# Varying a nanobody against a C-type lysozyme inhibitor domain

The surface covered by this nanobody consisted of several strands, which presented aromatic side chains, and adjoining loops rich in acidic and polar residues. It belonged to a C-type lysozyme inhibitor domain-containing protein from Burkholderiales.

Target sequence: MRSVHAWGGVLALATGLACAQGGKPPKAEKKSQPQEVSLSCEAVYLPARTTWTRLVRIGYDQQRVRTVQIDGVPVYTFNVRDTVILTSTDNERIQIDTAAQTWSSDFRGAATSQGRCERR

Starting nanobody: AVQLQASGGGFVQPGGSLRLSCAASGFTSSLRVMGWFRQAPGKEREFVSAISYNTGITYYADSVKGRFTISRDNSKNTVYLQMNSLRAEDTATYYCAAATKTGPLNPEFAKYWGQGTQVTVSS

Computed backbone of the complex, before any changes:
């Protein structure tokens, strides 16, 4: 049996609309977890007019691009402008727009490519 | 260095089949893409087919899709081109090529080339 001190020592609960400002606790944001996005890009290369599938894996940490892989190989030098990843692999300069889901590249004057990507 | 040895060419009637082989030797751990080009007399060298080592994805020129199949034997560092439903326009010298970079096998970026093997399709 619990003695509740029925004389309402805590009756000062402001029982009316006292919690009208019942402040919402700030939504606790879950700690950021690394996220990965995979893109399969169908790139058409000119002048040869051949289609190549380019596989792109992008690792995010706290909504920032932290890692980029092209065809399963890490690329350690890249820049990000808005939704566009700019990088190079050997002789190929690559642009990937993650929002528009597009691919383009330039093999230093020998070939160029353009294509669309699908998320996987 | 890497050496490529192409073989399997010959004479065949239209509609026939041939299987080309390209064996790689030397420092083959550096290879990333292998494939085939061809050149008919008086024409530019053209891409035929390629296979990526790290993804296994295969690539074909539009003119050979559905008729040619590229495959790889990892234990022998050998790439094969099965050529079915051959046509007169497939007549060419076929060259095996390899690159040490991931990505498309362009003729200017292929680092290693084999000797040609002749394919002749004629009645």
């Amino acid at each position: 049996m619990r003695s509740v001190h029925a004389w309402g020592g805590v009756l000062a609960l402001a029982t009316g609309l006292a919690c009208a400002q019942g402040g919402k606790p700030p939504k606790a944001e879950k700690k950021s977890q690394p996220q990965e996005v995979s893109l399969s890009c169908e790139a058409v290369y000119l002048p040869a007019r051949t289609t190549w599938t380019r596989l792109v894996r992008i690792g995010y940490d706290q909504q920032r691009v932290r890692t980029v892989q092209i065809d399963g190989v890490p690329v350690y030098t890249f820049n990000v402008r808005d939704t566009v990843i700019l990088t190079s692999t050997d002789n190929e300069r690559i642009q990937i727009d993650t929002a528009a889901q597009t691919w383009s590249s330039d093999f230093r004057g020998a070939a160029t490519s353009q294509g669309r990507c699908e998320r996987r | 260095a890497v050496q490529l040895q192409a073989s399997g060419g010959g004479f065949v009637q239209p509609g026939g089949s041939l299987r080309l082989s390209c064996a790689a030797s030397g420092f083959t751990s550096s290879l990333r893409v292998m494939g085939w080009f061809r050149q008919a007399p008086g024409k530019e060298r053209e891409f035929v087919s390629a296979i990526s080592y790290n993804t296994g994805i295969t690539y074909y020129a539009d003119s050979v899709k559905g008729r040619f199949t590229i495959s790889r034997d990892n234990s022998k560092n050998t790439v094969y081109l099965q050529m079915n439903s051959l046509r007169a326009e497939d007549t060419a010298t076929y060259y095996c090529a390899a690159a040490t970079k991931t990505g498309p096998l362009n003729p200017e970026f292929a680092k290693y080339w084999g000797q040609g093997t002749q394919v002749t399709v004629s009645s």

All structures and binding outcomes here were computed, and none was measured. Residues are numbered sequentially along each chain, without an antibody numbering scheme.

At the start, target Trp52 was surrounded by binder Phe47, Ala50, Tyr59, Pro104 and Leu105. The binder's CDR2 loop also reached target Thr53, Leu55 and Asp71, while the partners of CDR3 included target Val73, Asp90 and Phe107. This design was the first lead, and each trial was built on and compared with the current lead.

## Trial 1: L105D

The predicted binding outcome for L105D in CDR3 was a loss. Binder Leu105 had rested against target Trp52, whereas the aspartate variant could not be placed reliably. A charged group was probably a poor substitute for a hydrocarbon beside the indole ring.

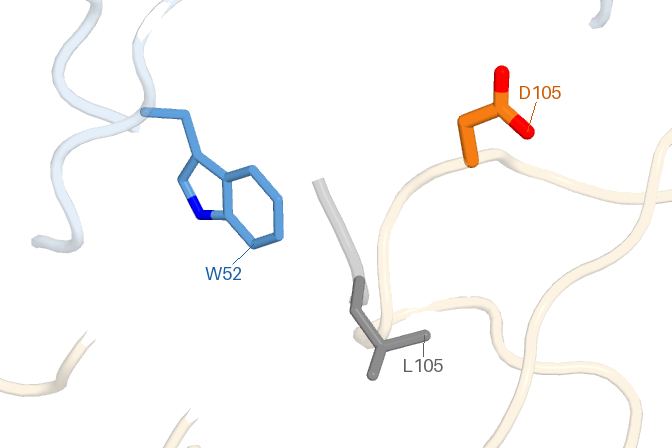
L105D beside target Trp52, with the variant laid onto the earlier pose, the old side chain gray, the new one orange and the target blue. Only one of the repeated predictions is pictured each time, with dashes for its possible hydrogen bonds; a bond that most other predictions lack is treated as absent in the text.

## Trial 2: Y59F

What Y59F did was reduce predicted binding. In CDR2, Tyr59 had lain against target Trp52 and hydrogen-bonded to the backbone of target Thr53. Phenylalanine kept the ring without the hydroxyl, suggesting that the bond mattered, although the variant gave no dependable pose.

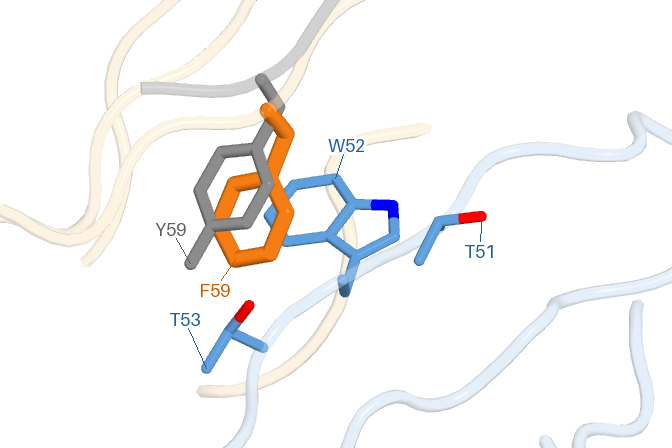
Y59F near target Thr51, Trp52 and Thr53.

## Trial 3: Y59K

When Y59K was put into the binder, computed affinity fell. The binding geometry was again uncertain. Lysine can donate hydrogen bonds, but its flexible, charged chain presumably could not replace a flat ring against target Trp52.

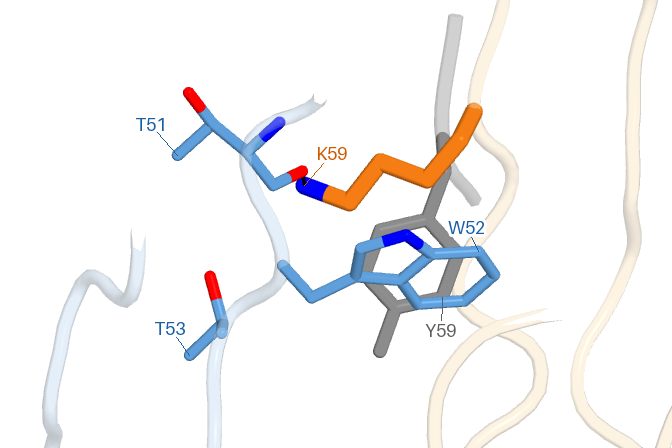
Y59K near target Thr51, Trp52 and Thr53.

## Trial 4: A50M and N54R

The modelled interaction between the target and the A50M, N54R variant suffered. In CDR2, Ala50 had touched target Trp52, and Asn54 had bonded to the backbone of target Asp71. Either larger replacement might have crowded the interface, but with two mutations and no trustworthy pose, the cause stayed open.

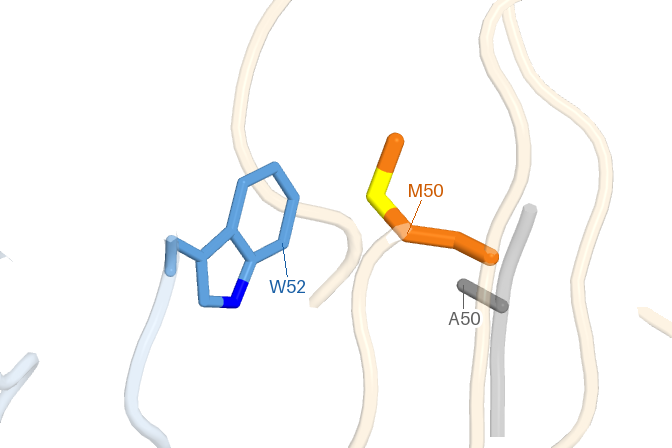
A50M beside target Trp52.

## Trial 5: K101D

The K101D variant was predicted to bind the target far better. In CDR3, Lys101 had leaned on target Asp90. Asp101 instead formed hydrogen bonds to target Thr89 and the backbone of target Asn91, and binder Phe109 gained contact with target Arg108.

Charge alone would have argued for lysine beside an aspartate. This target loop apparently preferred a short side chain that could accept hydrogen bonds. The variant became the current lead.

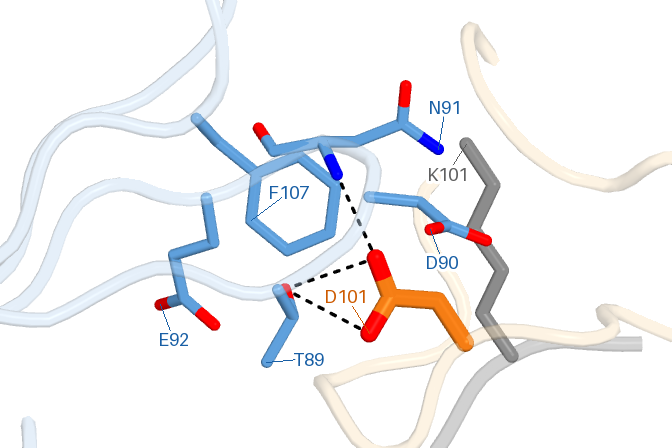
K101D among target Thr89, Asp90, Asn91, Glu92 and Phe107.

## Trial 6: Y59H

Y59H seemed to enhance predicted affinity. Like tyrosine, binder His59 lay against target Trp52 and bonded to the backbone of target Thr53, while binder Asn54 picked up target Gly72. Such similar contacts did not clearly explain the gain, though the smaller ring may have fitted more comfortably. Y59H was carried forward with K101D.

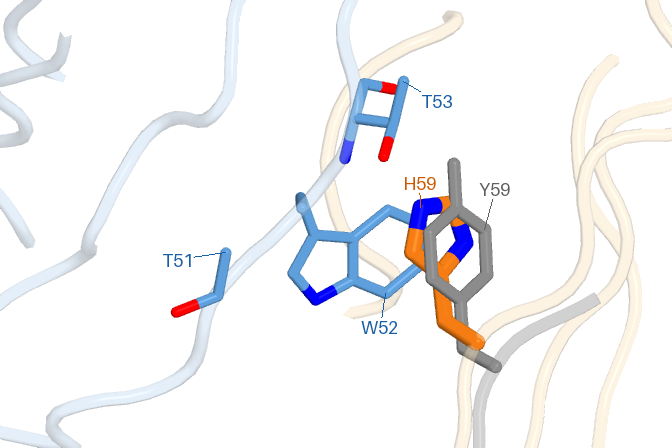
Y59H near target Thr51, Trp52 and Thr53.

## Trial 7: T102I

Against the current lead, the computed outcome for T102I was a wash. Binder Thr102 had touched target Asp71 and Val73, hydrogen-bonding to the former. Isoleucine gave up that bond but extended the packing to target Ile70 and Thr89. These effects plausibly cancelled, and the lead stayed unchanged.

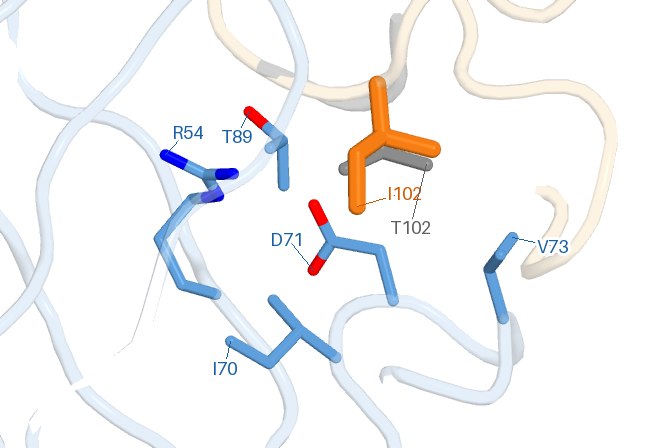
T102I among target Arg54, Ile70, Asp71, Val73 and Thr89.

## Trial 8: H59Y and N106L

Together, H59Y and N106L left predicted binding about where it was. Binder Asn106 had lacked a steady partner, whereas Leu106 reached target Tyr45 and Phe107. The restored Tyr59 kept the bond to the target backbone, but binder Asp101 lost its bond to target Thr89. Since histidine had outperformed tyrosine earlier, a benefit from leucine may have offset the reversion. The pair was not kept.

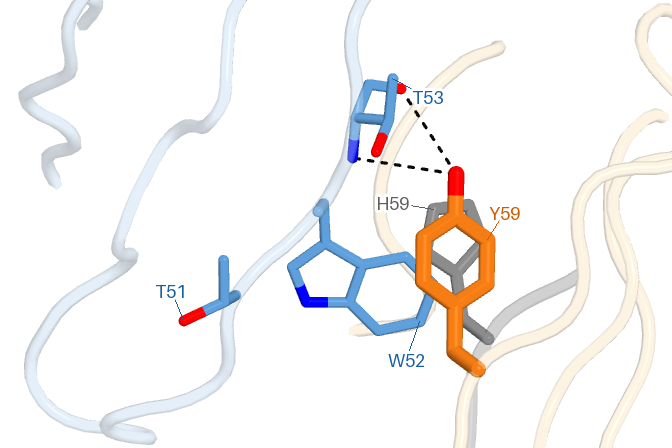
H59Y near target Thr51, Trp52 and Thr53.

## Trial 9: T55R and I57L

With T55R and I57L in CDR2, expected affinity fell. Binder Thr55 had touched target Leu55 and Asp71. Arginine kept only the leucine contact and came close to target Arg57. Binder Leu57 retained isoleucine's contact with target Thr53 and added target Leu55. Repulsion between the arginines was a plausible cause, but neither mutation was tried alone.

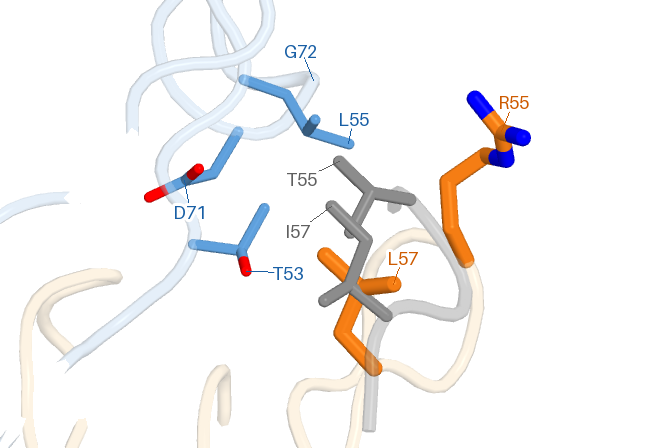
T55R and I57L near target Thr53, Leu55, Asp71 and Gly72.

## Trial 10: T102D

The modelled interaction with the T102D variant suffered badly. Binder Asp102 still touched target Asp71, but lost threonine's hydrogen bond to it and the contact with target Val73. The bonds from binder His59 to target Thr53 and from binder Asp101 to target Thr89 also disappeared. Another carboxylate in this acidic neighborhood probably unsettled the wider interface.

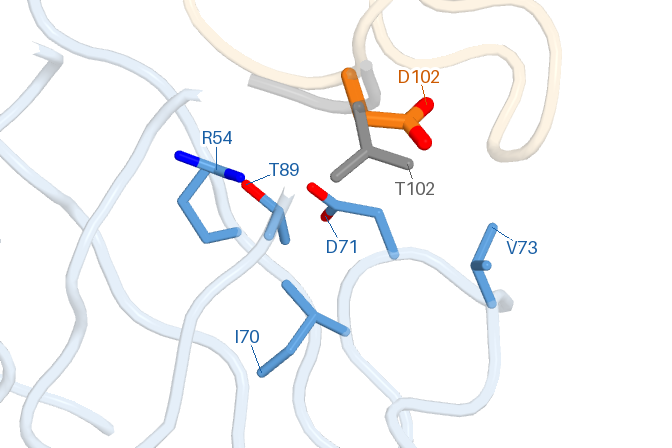
T102D among target Arg54, Ile70, Asp71, Val73 and Thr89.

## Trial 11: T102I and N106L

The variant combining T102I and N106L was predicted to bind better. Binder Ile102 again traded a hydrogen bond for broader packing, and Leu106, unlike asparagine, settled against target Phe107 and Ala111. Because T102I alone had been neutral, the gain likely came from the leucine covering nonpolar surface, either independently or in concert with isoleucine. Both mutations joined the current lead.

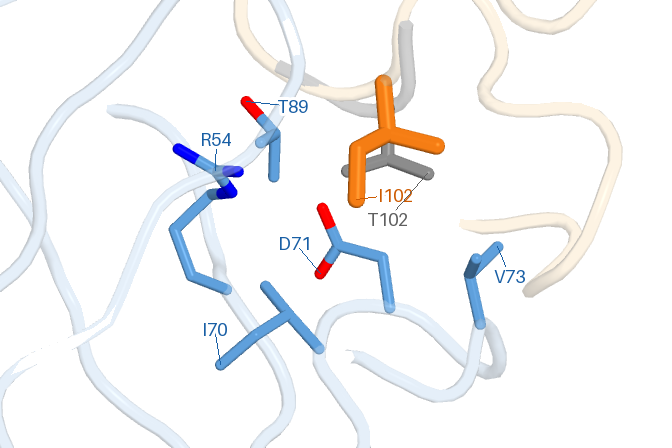
T102I among target Arg54, Ile70, Asp71, Val73 and Thr89.

## Trial 12: I102Y

I102Y appeared to diminish computed affinity sharply. Binder Ile102 had contacted target Ile70, Asp71, Val73 and Thr89, of which tyrosine kept only Val73. Neighboring binder Asp101 lost its bonds to target Thr89 and the Asn91 backbone. The ring was probably too bulky for a site that accommodated threonine and isoleucine.

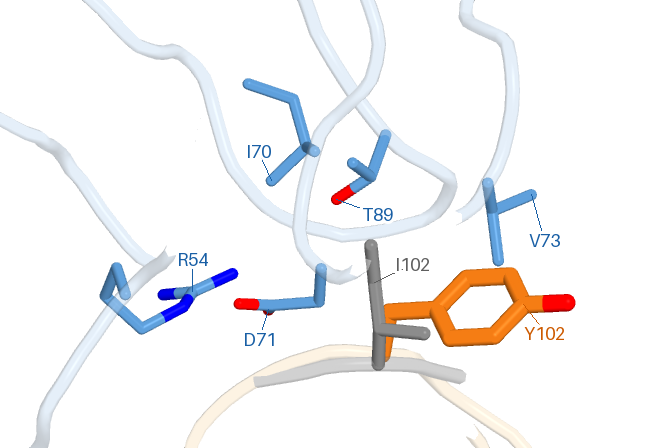
I102Y among target Arg54, Ile70, Asp71, Val73 and Thr89.

## Trial 13: S52R

The predicted result for S52R, relative to the current lead, was a loss. Binder Ser52 had only grazed target Trp52. Arginine pressed against that ring, bonded to the backbone of target Thr53 and formed a salt bridge with target Asp71. However, it also approached the positive target Arg54, while binder Val33 and Phe109 lost contact with target Trp52 and Asn91, respectively. Those costs may have outweighed the new contacts.

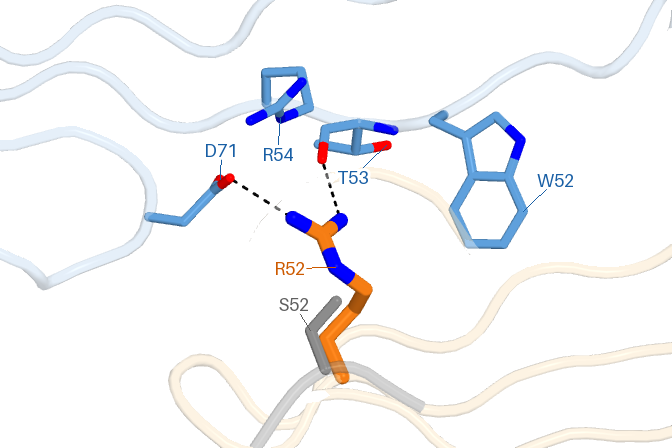
S52R near target Trp52, Thr53, Arg54 and Asp71.

## Trial 14: D101R

The effect of D101R was to reduce modelled binding. Binder Asp101 had hydrogen-bonded to target Thr89 and Asn91 and to the target backbone at Asp90 and Asn91. Arginine replaced this network with a salt bridge to target Asp90. As with lysine, an opposite charge seemed to be worth less than well-placed hydrogen bonds.

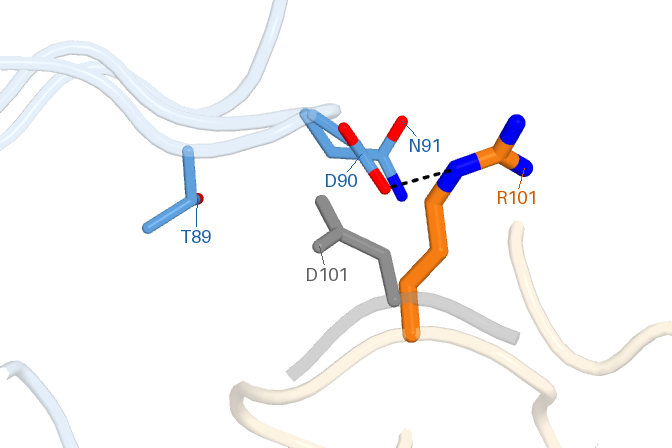
D101R beside target Thr89, Asp90 and Asn91.

## Trial 15: P104L

When P104L was introduced, predicted affinity fell steeply. Leucine touched the same target residues as proline, namely Tyr45, Trp52 and Phe107. Yet binder Asp101 lost its bonds to target Thr89 and the Asn91 backbone, and binder Val33 left target Trp52. Proline's rigid ring may have held CDR3 in a shape that supported these other contacts.

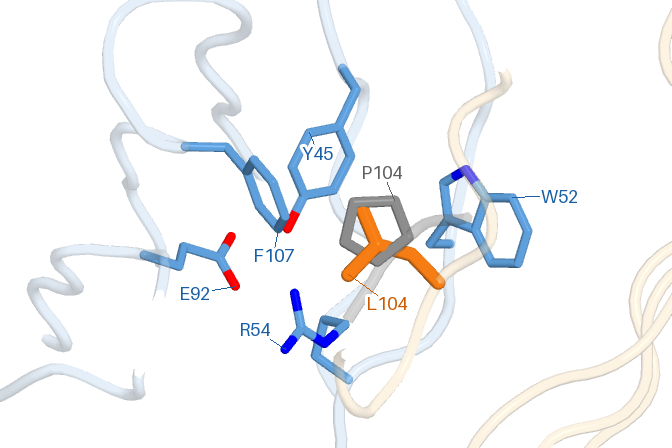
P104L among target Tyr45, Trp52, Arg54, Glu92 and Phe107.

## Trial 16: D101N and P104L

The computed interaction with the D101N, P104L variant suffered greatly. The binder adopted a different pose, in which Asn101 lacked aspartate's hydrogen bonds and merely brushed target Asp90. Binder Leu104 added target Arg54 to its aromatic partners. P104L had already caused a large loss alone, so the part played by asparagine could not be judged.

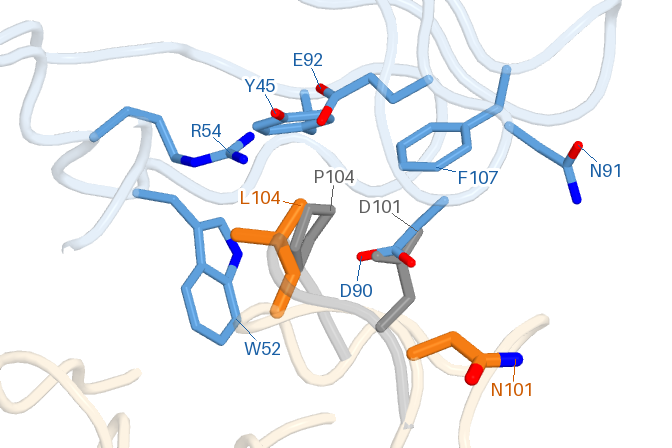
D101N and P104L with target residues including Tyr45, Trp52, Arg54, Asp90, Asn91 and Phe107.

## Trial 17: H59I

The H59I variant was expected to bind the target worse. Isoleucine preserved histidine's contact with target Trp52, but its side chain could not bond to the backbone of target Thr53. Together with Y59F, this suggested that packing alone was insufficient here.

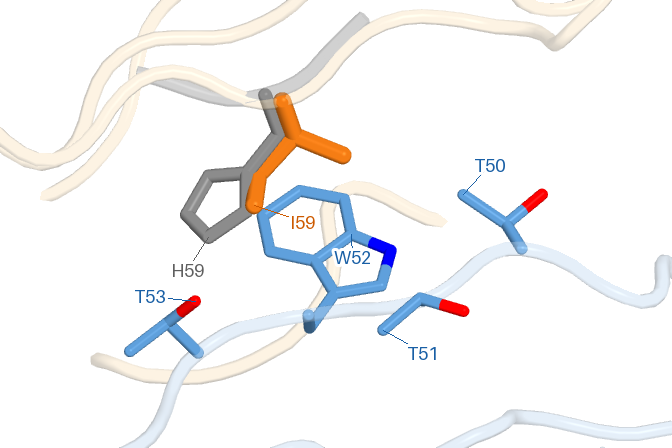
H59I near target Thr50, Thr51, Trp52 and Thr53.

## The final lead: Y59H, K101D, T102I and N106L

The best design came from trial 11. It was predicted to bind far better than the start, and its interface was modelled with confidence.

Final sequence: AVQLQASGGGFVQPGGSLRLSCAASGFTSSLRVMGWFRQAPGKEREFVSAISYNTGITHYADSVKGRFTISRDNSKNTVYLQMNSLRAEDTATYYCAAATDIGPLLPEFAKYWGQGTQVTVSS

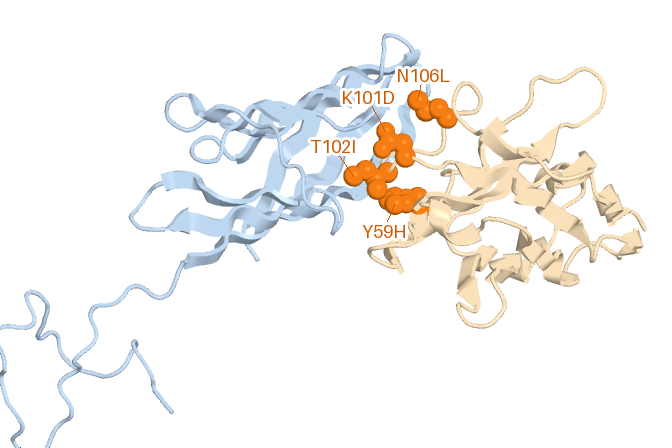
The final complex, with the target pale blue, the binder pale orange and the side chains that differ from the start as orange spheres.

## What this target wants from a binder

The predictions favored nonpolar cover over the target's aromatic residues. Binder Val33, Phe47, Ala50, Pro104 and Leu105 gathered around target Trp52, while binder Pro104, Leu106 and Phe109 covered target Phe107. Proline was strongly preferred to leucine at binder position 104, probably for its effect on loop shape.

Around this core, the models favored a ring able to donate a hydrogen bond at binder position 59, with histidine the best tried. At 101 they favored aspartate, bonded to the target loop from Thr89 to Asn91 despite the nearby negative charge. At 102 they favored a compact, branched residue, either threonine or isoleucine.

The predictions argued against aspartate at binder positions 102 and 105, tyrosine at 102, long cationic side chains at 101, and arginine at 52. The two paired mutations that placed arginine elsewhere in CDR2 also fared worse. In these models, a new salt bridge did not compensate when established hydrogen bonds or packing were lost.